# Fitting a nanobody to a polar surface of EsuE

The site considered here, on EsuE from Lactobacillales, posed a problem of competing with water. Its helices and loops mixed charged and hydroxyl-bearing side chains with a few nonpolar ones, and a binder covering polar groups must compensate for the water it displaces.

Target sequence: MSLLHLDFKSTALRHSTSLYAIIPEVTENFSRDQYQVLYLLHGMGDDYTKWVRRTNIEQYVRNYQLVVISAGFANSFYTNMKHGDDYWTFLTEELPSITNKLISISHDRKDHFVAGMSMGGFGAFKWALNKPEMFEVAGSFSGVLDPTAFFNDHDKGLLTALHLTGSEHYLKDVYDQVWGHGTTLAKTKNDLSWLLTHQQDQELPELYQYCGTEDPILQFNQKFADTADSLPSIRHNFYKSPGHHDWNYWDSCIHDFLDKLPLRK

Starting nanobody: QVQLQESGGGLVQPGGSLRLSCAASGFTVSDYLMSWVRQAPGEGREWVSSIDEDDGKTYYADSVKGRFTIARDNVKNTLYLLMDSLKSDDTAVYYCARIDIEEADVSWGQGTQVTVSS

This is the structural model for those sequences.
């Protein structure tokens, strides 16, 4: 396995940024067009390094023909921000293009995966539900699957559990920067439950949710799961287990999630 | 005051049949997408069957196709699940659900236990 650190000028973001790529060793017995891809999305306050620095992801993927991509998204909620950079365009258009320039990825949807934790769980499902043709499987680990409820919930226990202690103003500033003051997310591309009920004509990716029973955002995950499990033709799985809103839990989630994927060795 | 009350569960031998009922009040069943969802011990919820609000089109999970039939009775305002050729894997609590598609809102009943055991 090789760990690549790429620093580059992003066209979509109009500034320099970085990514990590975990790349399998090329052997004479494998075609470059056989590599599968996992986009691995980080949470609020994190960066492109956190999945590598906080988990055993390199060890978990060492025997697969899988490229793992971890780029930086700031606190964008994977959105072309009202007052900031175009992180939706970066995610959905530029990052796949850069990935294909680094290594030849399979063109088969069945070989494309996305997952993330917290804000990155929201990002993974936002991408998969708005671009269902791109992915076979999407994973959300303690995802912020109802951002409207999340940003309106100023419960002290929630802020402490998410390591956001210190400011309701900080969360309001993030919301204002991403979507703008007074903007509602209902019935938009950011309303994941609404997307589920309004995409019945399309084959959605298989959805995997994980959330700890001691995580204060479990309620948002349960609501999304209840909607998904009530609809016809939605491939959906929800795993609840003891755990908090932390990297120890997310390390176990990515390990288990990889076992669910149709990975080639 | 949306209420959903399931009934008709019980113990049955493999190959047997049951009919589940979901009595609805506070809304008209034909105005909503209605679903049956089951949960086996120690597992997540599994969608079983739905009937559409518009034409009453029916949908079935692959695991139950040809064995289960969803139906509704608009006079009694009741949803049914007719289960034939029951297997041990069908053992679960069965829930009735009303889905408001426009608002992406789901209402649930309390569930009824089905046990398939020799």
């Amino acid at each position: 396995m090789s760990l690549l650190h790429l620093d580059f000028k992003s066209t979509a973001l109009r500034h320099s940024t970085s990514l990590y790529a975990i790349i399998p060793e090329v052997t004479e017995n494998f075609s470059r067009d056989q590599y599968q891809v996992l986009y691995l999305l980080h949470g609020m306050g994190d960066d492109y390094t956190k999945w590598v620095r906080r988990t055993n992801i390199e060890q978990y993927v060492r025997n697969y023909q899988l490229v793992v991509i971890s780029a930086g998204f700031a606190n964008s909620f994977y959105t072309n921000m009202k007052h900031g950079d175009d992180y939706w365009t970066f995610l959905t258009e530029e990052l796949p293009s850069i990935t294909n320039k680094l290594i030849s990825i399979s063109h088969d949807r069945k070989d494309h995966f996305v997952a993330g934790m917290s804000m990155g769980g929201f990002g993974a499902f936002k991408w998969a539900l708005n671009k269902p043709e791109m992915f076979e499987v999407a994973g959300s680990f303690s995802g912020v699957l109802d951002p409207t409820a999340f940003f309106n919930d100023h419960d002290k226990g929630l802020l402490t559990a998410l390591h956001l202690t210190g400011s309701e103003h900080y969360l309001k500033d993030v919301y204002d920067q991403v979507w703008g003051h007074g903007t509602t997310l209902a019935k938009t591309k950011n309303d994941l439950s609404w997307l589920l009920t309004h995409q019945q004509d399309q084959e959605l990716p298989e959805l995997y949710q994980y959330c700890g029973t001691e995580d204060p955002i479990l309620q948002f995950n349960q609501k999304f799961a209840d909607t998904a499990d009530s609809l016809p033709s939605i491939r959906h799985n929800f795993y609840k287990s003891p755990g908090h809103h932390d990297w120890n839990y997310w390390d176990s989630c990515i390990h288990d999630f990889l076992d669910k994927l149709p990975l080639r060795k | 005051q949306v209420q959903l009350q399931e009934s008709g569960g019980g113990l049955v031998q493999p190959g047997g049949s049951l009919r589940l009922s979901c009595a609805a009040s506070g809304f008209t069943v034909s105005d909503y997408l209605m679903s049956w969802v089951r949960q086996a011990p120690g597992e997540g919820r599994e969608w079983v069957s739905s009937i559409d609000e518009d034409d009453g089109k029916t949908y079935y999970a692959d695991s139950v196709k040809g064995r289960f039939t969803i139906a509704r009775d608009n006079v009694k305002n009741t949803l049914y699940l007719l289960m034939d050729s029951l297997k041990s894997d069908d053992t679960a609590v069965y829930y009735c659900a009303r889905i408001d598609i426009e608002e992406a809102d789901v209402s649930w009943g309390q569930g009824t236990q089905v046990t398939v055991s020799s």

All structures and binding effects described here were predicted by computation, not measured in a laboratory. Numbering runs sequentially along each chain rather than following an antibody scheme. Each step modified the best design so far, called the reference, and was compared with it.

## 1. Isoleucine 99 to valine

Ile99, in the binder's CDR3 loop, rested against target Ser230. Shortening it to valine strengthened predicted binding, and the variant became the reference. Val99 still met Ser230, so the contacts did not explain the gain.

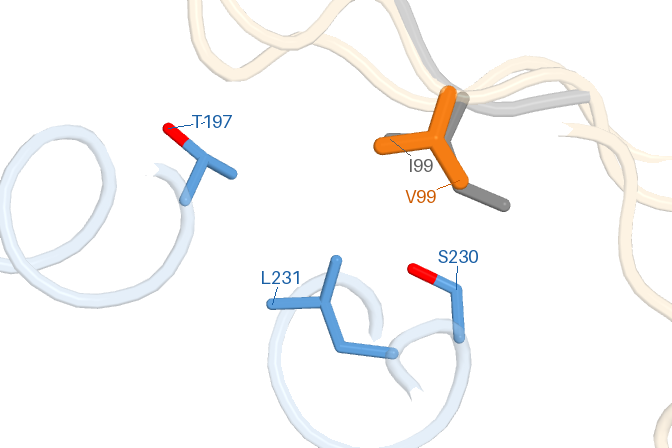
Isoleucine 99 to valine, with the old side chain gray, the new one orange, and target Thr197, Ser230 and Leu231 blue. These views use one predicted model apiece and draw its polar contacts as dashes; a bond that most other predictions lack is treated as absent in the text.

## 2. Valine 99 to histidine, glutamate 102 to lysine, alanine 104 to valine

Within CDR3, Val99 touched target Ser230, while Glu102 formed a salt bridge with target Lys187 and a backbone hydrogen bond to Trp194. Ala104 lay against target Ser193, Trp194 and Thr197.

Predicted binding was far weaker, and the changes were dropped. No reliable binding arrangement emerged. Lys102 may have repelled target Lys187, although the two enlarged side chains could also have interfered.

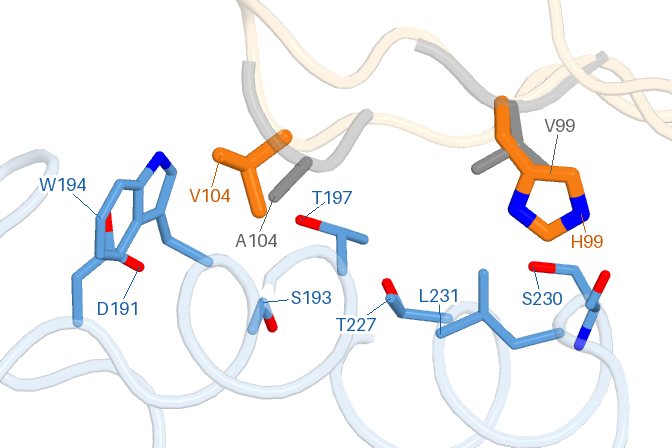
Alanine 104 to valine and valine 99 to histidine, overlaid on the reference pose near target Trp194, Thr197 and Ser230.

## 3. Leucine 33 to aspartate

Leu33 in CDR1 grazed target Leu231 and Pro232. With aspartate there, predicted binding became much weaker, so leucine stayed. The variant could not be placed with certainty, perhaps because a carboxylate is costly to dehydrate beside nonpolar residues.

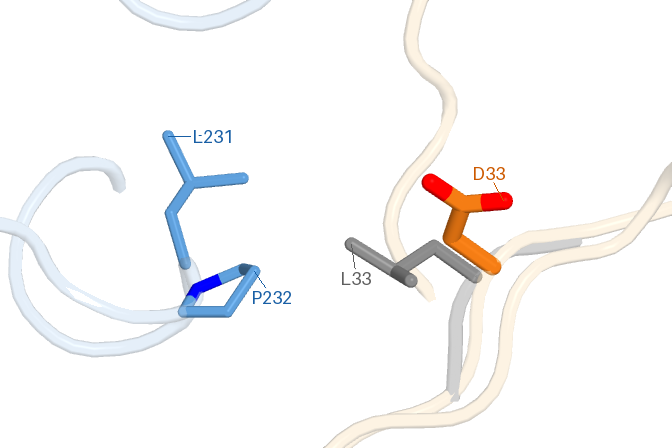
Leucine 33 to aspartate beside target Leu231 and Pro232.

## 4. Tyrosine 59 to phenylalanine, alanine 97 to tyrosine, glutamate 102 to serine

Tyr59 in CDR2 leaned on target Pro232. In CDR3, Ala97 just reached target Ser230, and Glu102 engaged target Lys187 and Trp194.

The combination gave far weaker predicted binding and was discarded. Phe59 kept its contact and Tyr97 pressed against Ser230, but Ser102 could not form the salt bridge. Binder Arg45 also lost its bridge to target Asp226, and binder Val106 and Trp108 lost their packing against Ser230. The missing charge pairs probably mattered, though no single change could be blamed.

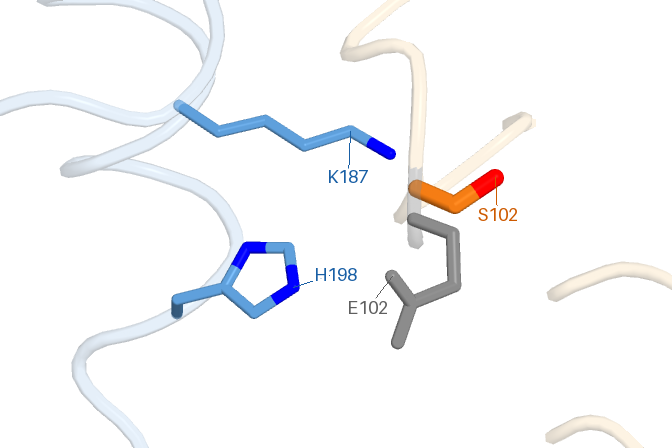
Glutamate 102 to serine near target Lys187 and His198.

## 5. Serine 35 to valine, isoleucine 101 to methionine

Ser35 in CDR1 hydrogen-bonded to the backbone of target Ser230. Ile101 in CDR3 held target Thr197 through packing and a backbone hydrogen bond.

Predicted binding weakened sharply, leaving the reference in place. Met101 preserved both interactions and reached target Leu231, but Val35 lacked the bonding hydroxyl. Packing was also lost at binder Ser50, Tyr59 and Val99. These losses plausibly outweighed methionine's added contact.

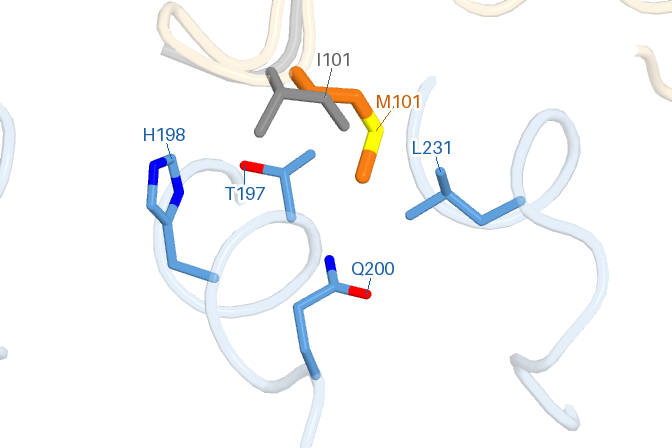
Isoleucine 101 to methionine among target Thr197, His198, Gln200 and Leu231.

## 6. Aspartate 105 to threonine, valine 106 to threonine

In CDR3, Asp105 had no lasting target contact, whereas Val106 sat against target Thr227 and Ser230.

Predicted binding was stronger, and both threonines were carried forward. Thr105 remained without a steady partner, and Thr106 kept the Thr227 contact. New packing joined binder Ser35 to target Ser230 and binder Trp108 to target Asp229. Threonine resembles valine in shape but carries a hydroxyl, which may have suited this polar helix. Removing the aspartate's charge could equally have helped.

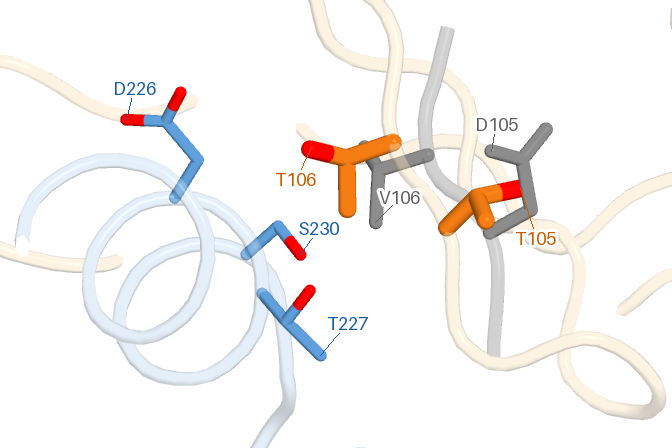
Valine 106 and aspartate 105 to threonine near target Asp226, Thr227 and Ser230.

## 7. Aspartate 52 to threonine, glutamate 103 to threonine, alanine 104 to glycine

Asp52 in CDR2 made no persistent target contact. In CDR3, Glu103 formed a salt bridge with target Lys187, and Ala104 touched target Ser193, Trp194 and Thr197.

Together the changes strengthened predicted binding, and all entered the reference. Thr52 found no steady partner, and Thr103 gave up the bridge, only brushing target Trp194. Gly104 made a backbone hydrogen bond to target Thr227. Binder Trp47 gained packing against Ser230 as Val99 lost it, and Trp108 lost its Asp229 contact. Glycine's small size and flexibility may have let the backbone approach the helix, but its contribution was not isolated.

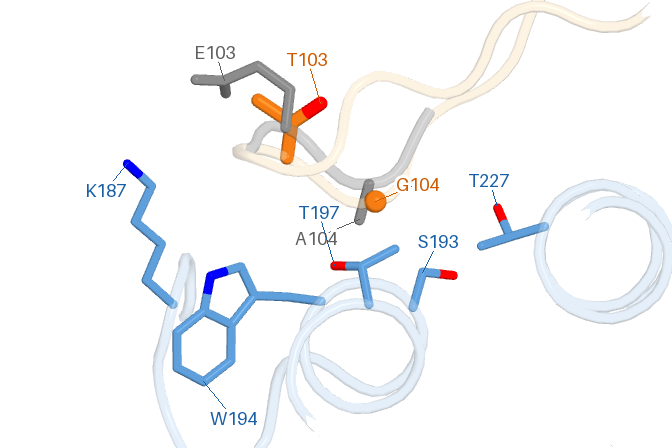
Alanine 104 to glycine and glutamate 103 to threonine near target Lys187, Trp194 and Thr227.

## 8. Threonine 105 to tyrosine, threonine 106 to tyrosine

Binder Thr105 now skimmed target Lys223 and Thr227, and binder Thr106 rested on Thr227. The tyrosines made predicted binding much weaker and were rejected. No dependable pose was found, suggesting that one or both rings were too bulky beside the helix.

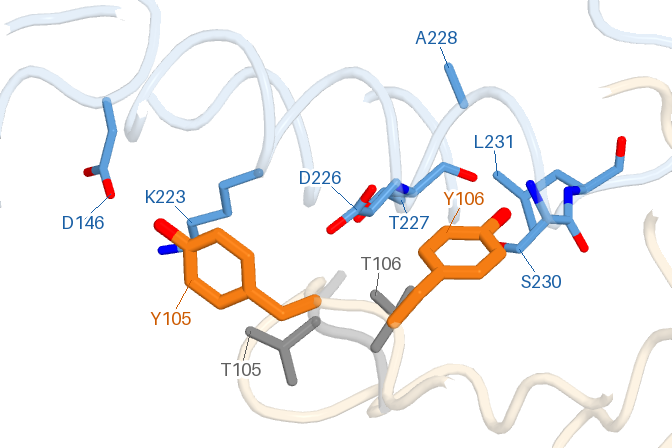
Threonines 105 and 106 to tyrosine, overlaid on the reference pose near target Lys223, Asp226 and Thr227.

## 9. Serine 35 to aspartate, valine 99 to alanine, glycine 104 to serine

Binder Ser35 and Gly104 hydrogen-bonded to target Ser230 and Thr227, respectively, while Val99 lightly touched target Thr197, Ser230 and Leu231.

Far weaker predicted binding left the reference unchanged. The variant's placement was uncertain. Ionized aspartate cannot donate a side-chain hydrogen bond as serine can, and replacing glycine may have restricted the loop.

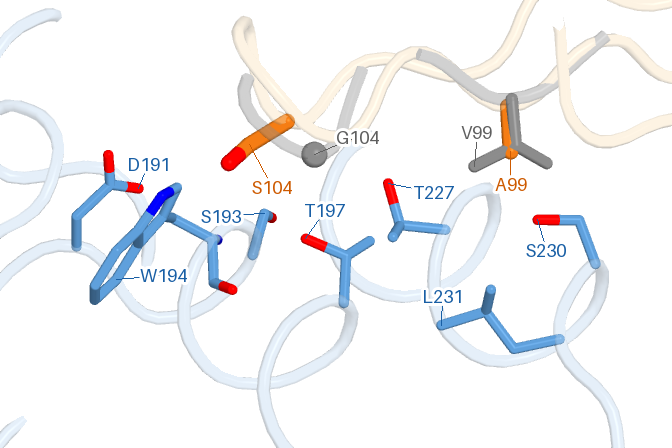
Glycine 104 to serine and valine 99 to alanine, overlaid on the reference pose near target Trp194, Thr227 and Ser230.

## 10. Alanine 97 to tyrosine, isoleucine 101 to tyrosine, glycine 104 to serine

In CDR3, Ala97 grazed target Ser230, Ile101 held target Thr197, and Gly104 bonded to target Thr227. Predicted binding proved much weaker, and none of the changes was kept. No well-defined complex resulted. Every change added volume, making crowding a plausible cause.

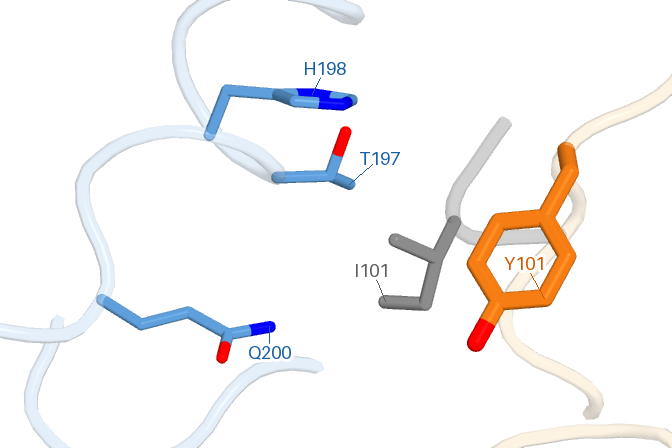
Isoleucine 101 to tyrosine, overlaid on the reference pose beside target Thr197, His198 and Gln200.

## 11. Serine 35 to glutamine

Binder Ser35 bonded to the backbone of target Ser230. This change alone greatly weakened predicted binding, so serine was retained. The variant had no trustworthy pose. Glutamine can also donate hydrogen bonds, but was probably too long for this position.

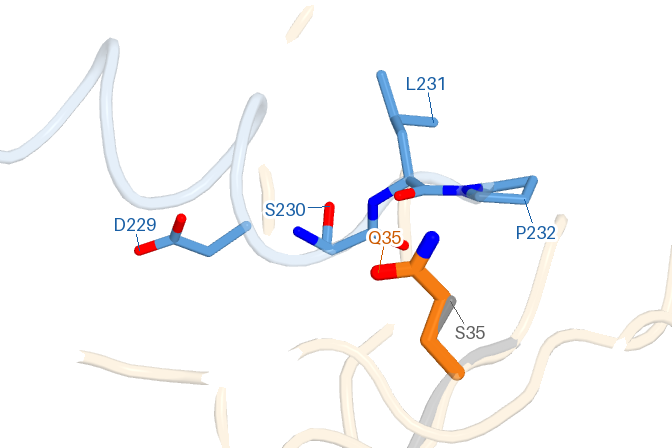
Serine 35 to glutamine, overlaid on the reference pose near target Ser230, Leu231 and Pro232.

## 12. Serine 50 to methionine, glycine 104 to glutamine

Ser50 in CDR2 made glancing contact with target Ser230 and Pro232, and binder Gly104 bonded to target Thr227. The pair was dropped because predicted binding was far weaker. New contacts could not be assigned reliably, but either longer side chain might have held the surfaces apart.

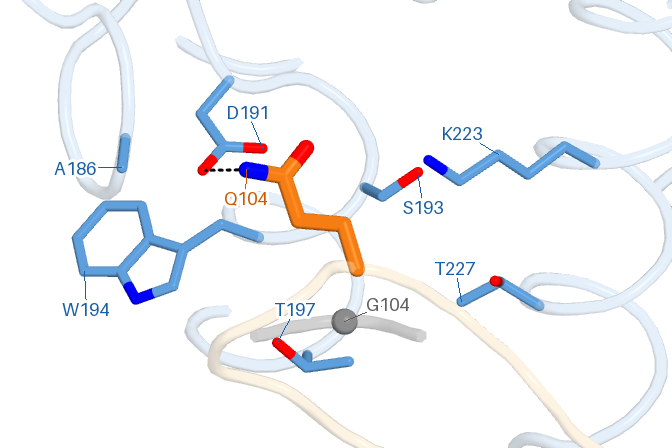
Glycine 104 to glutamine near target Ser193, Trp194 and Thr227.

## 13. Serine 50 to asparagine, valine 99 to threonine, glycine 104 to leucine

Binder Ser50 and Val99 made light contacts around target Ser230, while Gly104 supplied its backbone bond to target Thr227.

Predicted binding was much weaker, and the reference stood. The nanobody sat differently, with Asn50 brushing target Gln199 and Ser233, and Thr99 brushing target Ser230 through Pro232. Leu104 lay against Thr227 without the hydrogen bond. Accommodating leucine may have displaced the binder, although the other changes could have contributed.

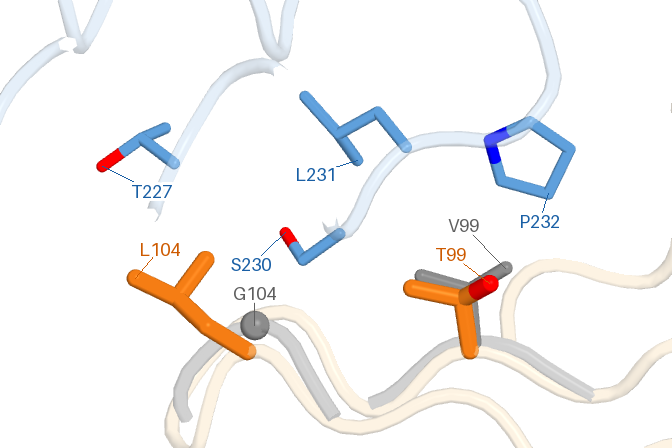
Glycine 104 to leucine and valine 99 to threonine near target Thr227 and Ser230, with the old binder overlaid on the new pose.

## 14. Threonine 105 to serine

Binder Thr105 had only marginal contact with target Lys223 and Thr227. Predicted binding was essentially unchanged, and threonine stayed. Ser105 had no steady partner, suggesting that the removed methyl group had contributed little.

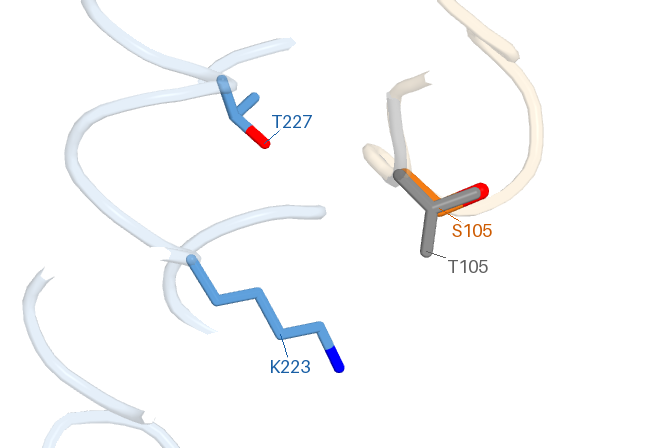
Threonine 105 to serine near target Lys223 and Thr227.

## What the predictions favored

The best design came from step 7 and carried Thr52, Val99, Thr103, Gly104, Thr105 and Thr106. Its predicted binding was far stronger than the starting nanobody's, and its interface was modelled with confidence.

Final nanobody: QVQLQESGGGLVQPGGSLRLSCAASGFTVSDYLMSWVRQAPGEGREWVSSITEDDGKTYYADSVKGRFTIARDNVKNTLYLLMDSLKSDDTAVYYCARVDIETGTTSWGQGTQVTVSS

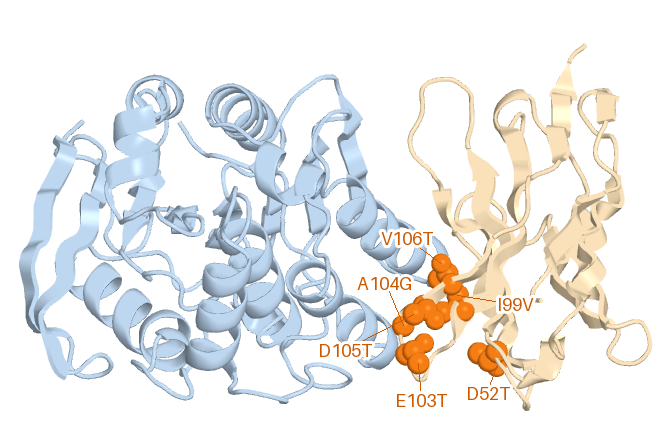
The final complex, with EsuE pale blue, the nanobody pale orange, and side chains differing from the start as orange spheres.

The predictions favored small residues against the target's polar helix: Ser35 bonding to the backbone of target Ser230, and Gly104 and Thr106 meeting target Thr227. Larger nonpolar side chains supplied packing, with framework Trp47 over target Ser230 through Pro232, framework Trp108 against target Asp226, and Ile101 on target Thr197, reinforced by a backbone hydrogen bond. Complementary charges joined binder Arg45 to target Asp226 and Asp229, and binder Glu102 to target Lys187.

On the binder, the clearest things to avoid were aspartate at 33 and glutamine at 35. Combined changes also argued, less directly, against replacing Glu102, enlarging Gly104, or placing tyrosines at 97, 101, 105 and 106. Overall, the predictions favored a compact CDR3 close to the helix, supported by framework tryptophans and matched charges.